# Designing a minibinder for ThiS

The target is the thiamine biosynthesis protein ThiS from an unclassified Candidatus Micrarchaeota archaeon.

Target sequence: MSFKVKLIISNKAVFKRVEKGATVGSVAAETGLNRETFIALLNGGVVHSRERLKSGDELELVRIIYGG

Starting binder, 82 residues: EDEYERALVRLFRLFRRARPRPSDEPFVFRTRIDGIRALALFRPDGTREAIFLDDDGEVLRRLPFRLERDRVIVNGRSYPLR

The site on ThiS comprises a strand and tail (E60 to G68), hydrophobic I39 and L41, a loop bearing V46, H48 and R50, and another bearing S10 and N11. The binder's first strand pairs with the target's last.

All structures, and all judgments of whether binding rises, falls or holds, are computed rather than measured. Each mutant is compared with the template, the best design so far. Below, residues belong to the binder unless marked as the target's.

## Mutant 1

Problem: Loop residues D24 and D56 make backbone hydrogen bonds to target N11 and H48, respectively. Is predicted binding lost with D24E and D56G?

Solution: Yes, it declines sharply. E24 keeps its bond, but G56 only grazes target H48, and T31 loses its bond to target G67. Glycine may loosen the loop.

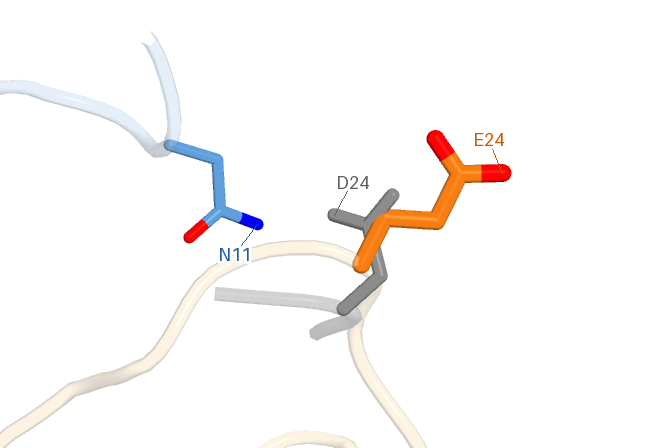
D24E beside target N11, with the old side chain gray, the new one orange and target residues blue. Dashes in these pictures mark polar contacts in a single prediction; the text follows the consensus of the predictions, so the two can differ.

## Mutant 2

Problem: First-strand F27 rests against target I65, while loop residue G57 grazes target H48. Is predicted binding worse or better with F27G and G57T?

Solution: Much worse. No reliable bound arrangement emerges. Removing the ring may cost packing, or threonine may strain the loop.

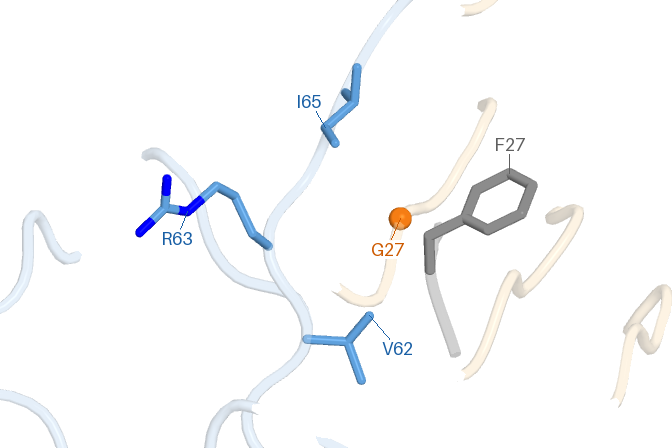
F27G beside target V62, R63 and I65.

## Mutant 3

Problem: Third-strand I51 contacts target V46; loop residue E58 meets target H48 and forms a salt bridge with target R50. Is predicted binding gained or reduced with I51V and E58D?

Solution: Gained, and this becomes the template. V51 still contacts target V46, while D58 retains only the salt bridge. Shorter side chains may fit more comfortably, but the contacts do not explain the gain.

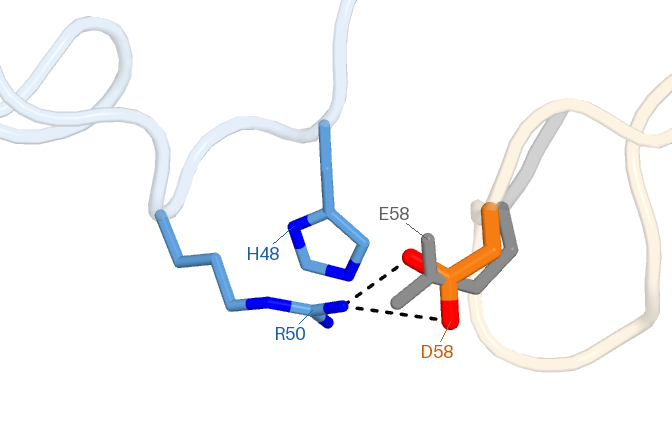
E58D beside target H48 and R50.

## Mutant 4

Problem: Helix residue L14 lies against target G68, and F27 against target I65. Classify the predicted effect of L14Y and F27L on binding as increased, decreased or unchanged.

Solution: Greatly decreased. Y14 only brushes target G68, L27 has no lasting contact, and hydrogen bonds to target R63 and G67 disappear. The original side chains probably help seat the target's strand and tail.

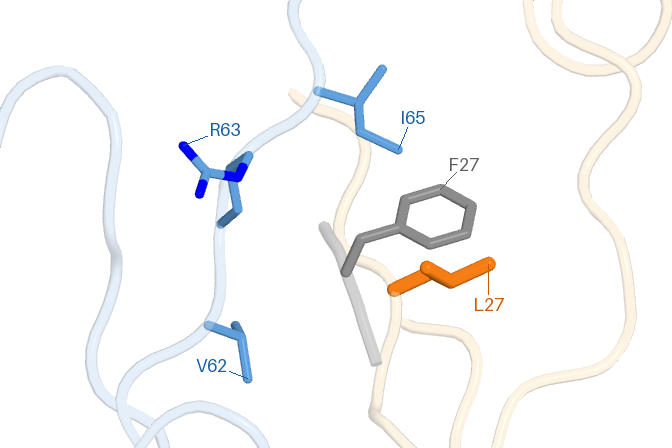
F27L beside target V62, R63 and I65.

## Mutant 5

Problem: D58 pairs with target R50, and fourth-strand R62 hydrogen-bonds to the backbone of target V46. Is predicted binding lost with D58Q and R62L?

Solution: Yes, it falls steeply. Both interactions vanish, and Q58 merely skims target H48. Either loss could matter: glutamine lacks the charge, and leucine's side chain cannot donate a hydrogen bond.

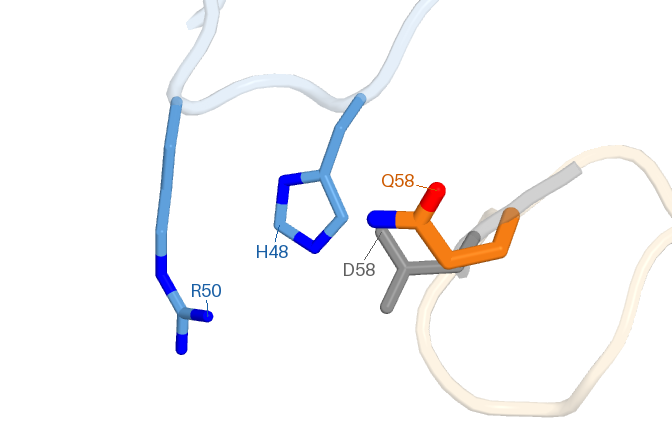
D58Q beside target H48 and R50.

## Mutant 6

Problem: First-strand R30 contacts target I64 and Y66 and pairs backbones with target I65 and G67; R62 bonds to target V46. Is predicted binding worse or better with R30H and R62K?

Solution: Far worse. H30 preserves those contacts, but K62 and T31 lack the bonds to target V46 and G67. Positive charge alone may be insufficient at position 62.

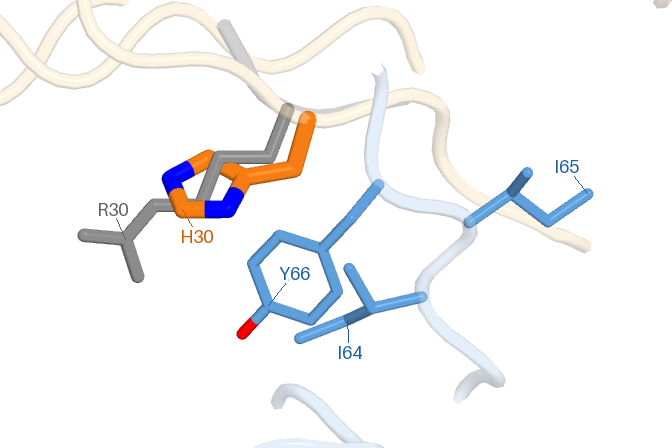
R30H beside target I64, I65 and Y66.

## Mutant 7

Problem: Loop residue E25 touches target S10, and R62 bonds to target V46. Is predicted binding gained or reduced with E25R and R62N?

Solution: Heavily reduced. The binder cannot be placed with confidence. Asparagine may be too short to replace arginine, though the charge reversal at position 25 could also contribute.

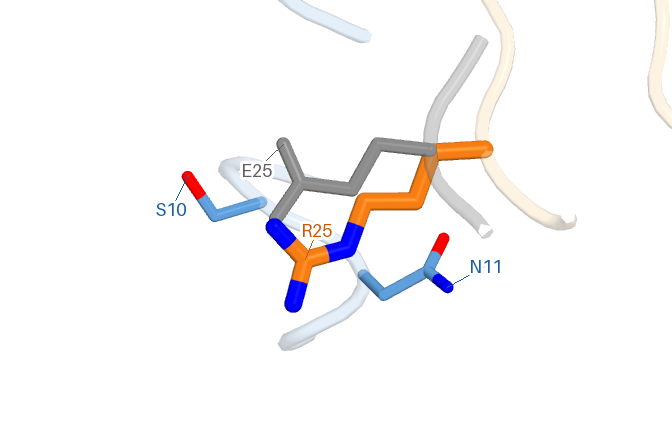
E25R beside target S10 and N11.

## Mutant 8

Problem: First-strand V28 nestles against target I39 and V62 and pairs backbones with target R63 and I65; third-strand L53 grazes target V46. Classify predicted binding with V28S and L53I as increased, decreased or unchanged.

Solution: Greatly decreased. S28 makes new backbone-directed hydrogen bonds and I53 meets target I39 and V46, but the binder shifts, losing contacts with target S10 and N11. Polar serine may suit this hydrophobic patch poorly.

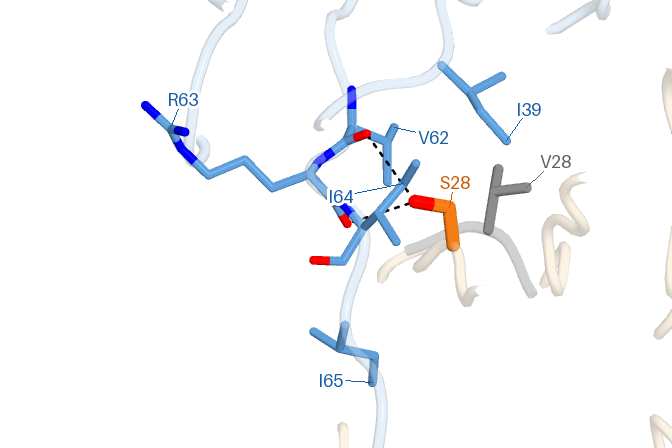
V28S beside target I39 and V62 through I65.

## Mutant 9

Problem: F27 contacts target I65, while L53 skims target V46. Is predicted binding lost with F27Q and L53F?

Solution: Yes, by a wide margin. Q27 retains the contact and F53 settles against target V46, but V28's backbone bond to target R63 and R43's salt bridge with target E60 disappear. These losses may outweigh the added packing.

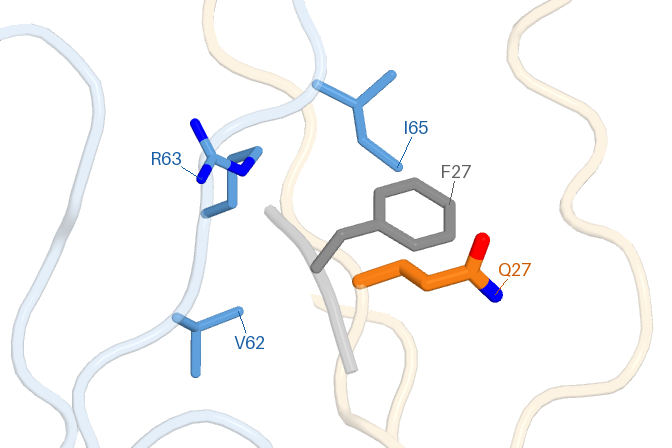
F27Q beside target V62, R63 and I65.

## Mutant 10

Problem: F27 and R62 engage target I65 and V46, respectively. Is predicted binding worse or better with F27V and R62W?

Solution: Much worse. V27 scarcely reaches the target strand, and W62 finds no stable partner. Valine is probably too small, and tryptophan poorly shaped to reproduce arginine's bond.

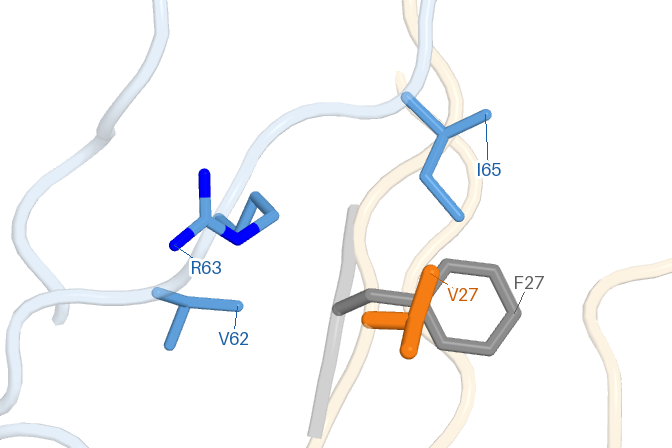
F27V beside target V62, R63 and I65.

## Mutant 11

Problem: F27 lies against target I65, and V28 against target I39 and V62. Is predicted binding gained or reduced with the swap F27V and V28F?

Solution: Sharply reduced. The modelled complex is unreliable. Neighboring strand side chains point opposite ways, so the swap may leave a gap on one face and crowd the other.

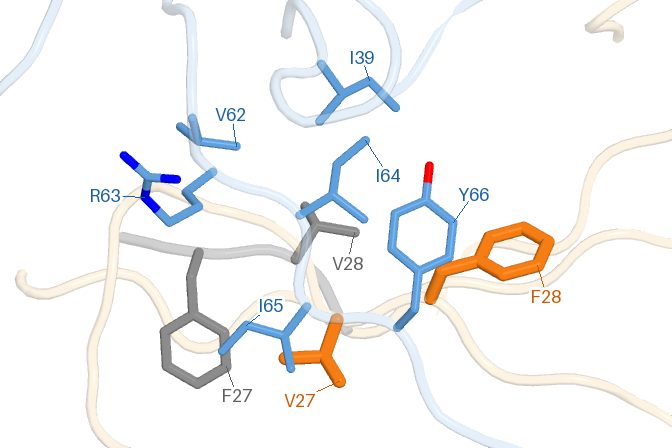
F27V and V28F overlaid on the template's pose, beside target I39 and V62 through Y66.

## Mutant 12

Problem: Loop residue P20 brushes target I65, and D58 pairs with target R50. Classify predicted binding with P20I and D58W as increased, decreased or unchanged.

Solution: Increased, and both mutations enter the template. I20 packs against target I65, while W58 trades the salt bridge for contact with target H48. Added nonpolar packing at either position could explain the gain.

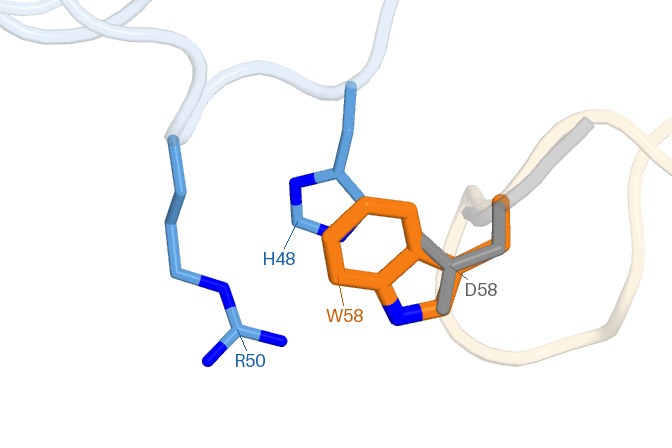
D58W beside target H48 and R50.

## Mutant 13

Problem: Loop residue R21 has no persistent target contact; W58 leans on target H48. Is predicted binding lost with R21P and W58D?

Solution: No, it is roughly preserved, and the template stays. P21 remains unengaged, while D58 restores the salt bridge with target R50, apparently compensating for the ring's packing.

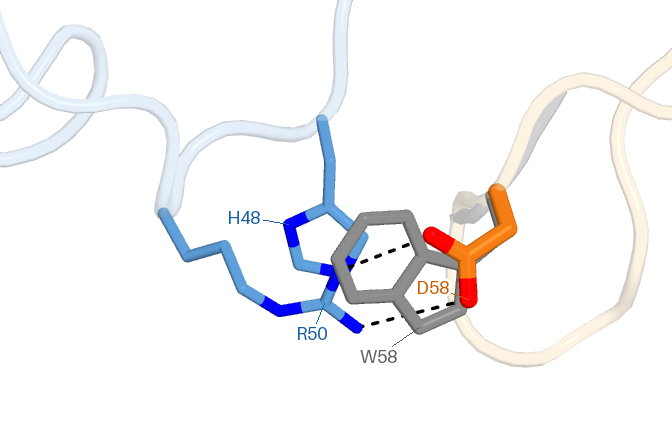
W58D beside target H48 and R50.

## Mutant 14

Problem: V28 contacts target I39 and V62, and the binder's second-strand L41 meets the target's L41. Is predicted binding worse or better with V28M and L41N?

Solution: Far worse. No dependable placement is found. Methionine may crowd the paired strands, or asparagine may spoil a hydrophobic contact.

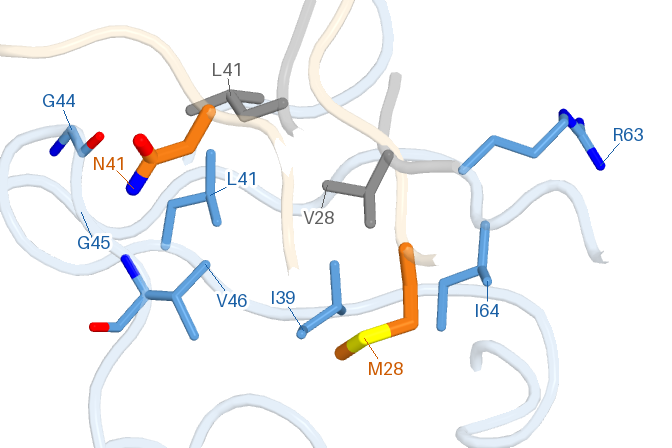
V28M and L41N overlaid on the template's pose, near target I39, L41, V46 and I64.

## Mutant 15

Problem: W58 contacts target H48, while fifth-strand E68 has no regular target partner. Is predicted binding gained or reduced with W58D and E68D?

Solution: Neither; it is about unchanged, and the template stays. D58 again pairs with target R50, and D68 remains unengaged. This suggests that P20I contributes to the earlier gain, although it is never tested alone.

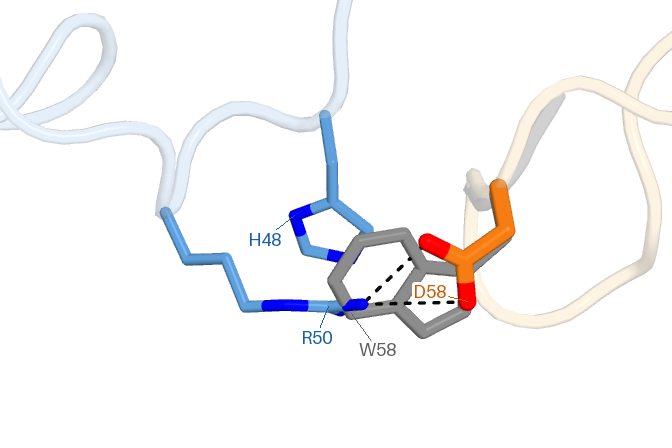
W58D beside target H48 and R50.

## Mutant 16

Problem: First-strand T31 hydrogen-bonds to the backbone of target G67, and W58 contacts target H48. Classify predicted binding with T31D and W58D as increased, decreased or unchanged.

Solution: Greatly decreased. D58 regains its salt bridge, but D31 bonds to target G68 instead, while L14 and L39 lose their packing against target G68 and V46. Since W58D is tolerated elsewhere, T31D is the likely cause, perhaps by displacing the target's tail.

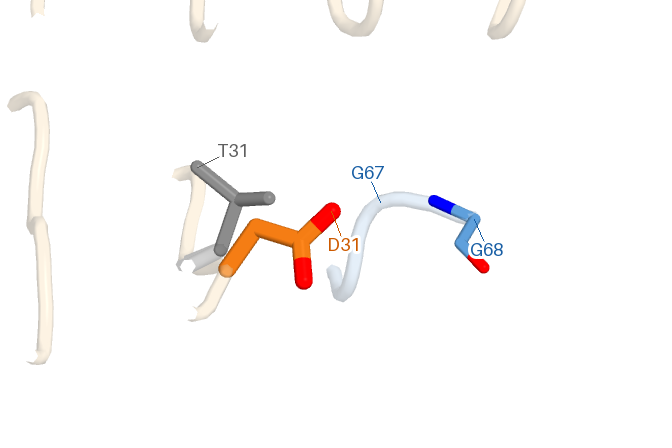
T31D beside target G67 and G68.

## Mutant 17

Problem: F27 and first-strand F29 both contact target I65, and F29 also meets target G67. Is predicted binding lost with F27Y and F29R?

Solution: Yes, it drops steeply. Y27 keeps its contact and R29 bonds to the backbone of target G67, but neither R29 nor I20 packs against target I65. A charge probably disrupts this hydrophobic cluster, though tyrosine's effect cannot be separated.

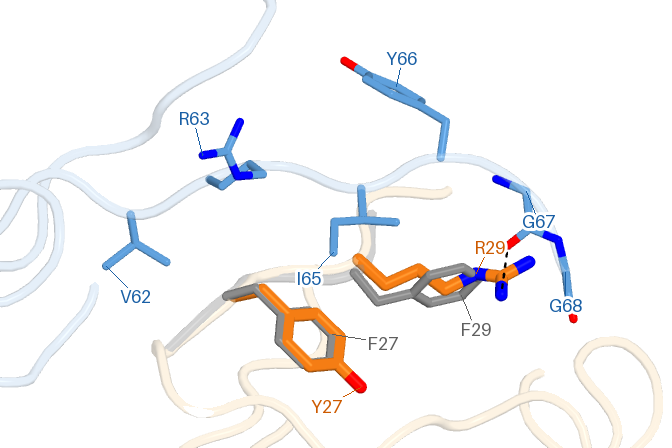
F27Y and F29R near target I65 through G68.

## What ThiS wants from a binder

The best design is mutant 12, carrying P20I, I51V and E58W relative to the start. It is predicted to bind better than the starting design, with a confidently modelled interface.

Final sequence: EDEYERALVRLFRLFRRARIRPSDEPFVFRTRIDGIRALALFRPDGTREAVFLDDDGWVLRRLPFRLERDRVIVNGRSYPLR

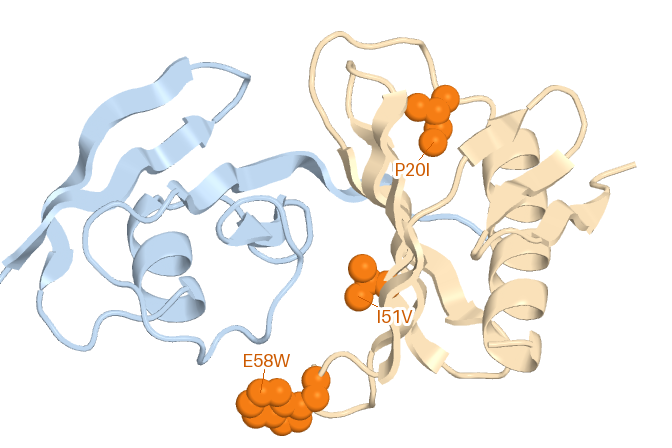
The final complex, with the target pale blue, the binder pale orange and side chains changed from the start as orange spheres.

The predictions favor a strand paired to ThiS through the backbones of V28 and R30, with compact, nonpolar V28 facing target I39 and V62. They favor hydrophobic I20, F27 and F29 around target I65, L14 and neutral T31 against the tail, and nonpolar L39, L41 and V51 over target L41 and V46. Arginine at position 62 supplies a bond to the target backbone, while position 58 accepts either tryptophan against target H48 or aspartate opposite target R50.

The predictions disfavor mutants that replace F27 or R62, make position 28 bulky or polar, or put charge at positions 29 or 31. Because the mutations come in pairs, these individual preferences remain inferences.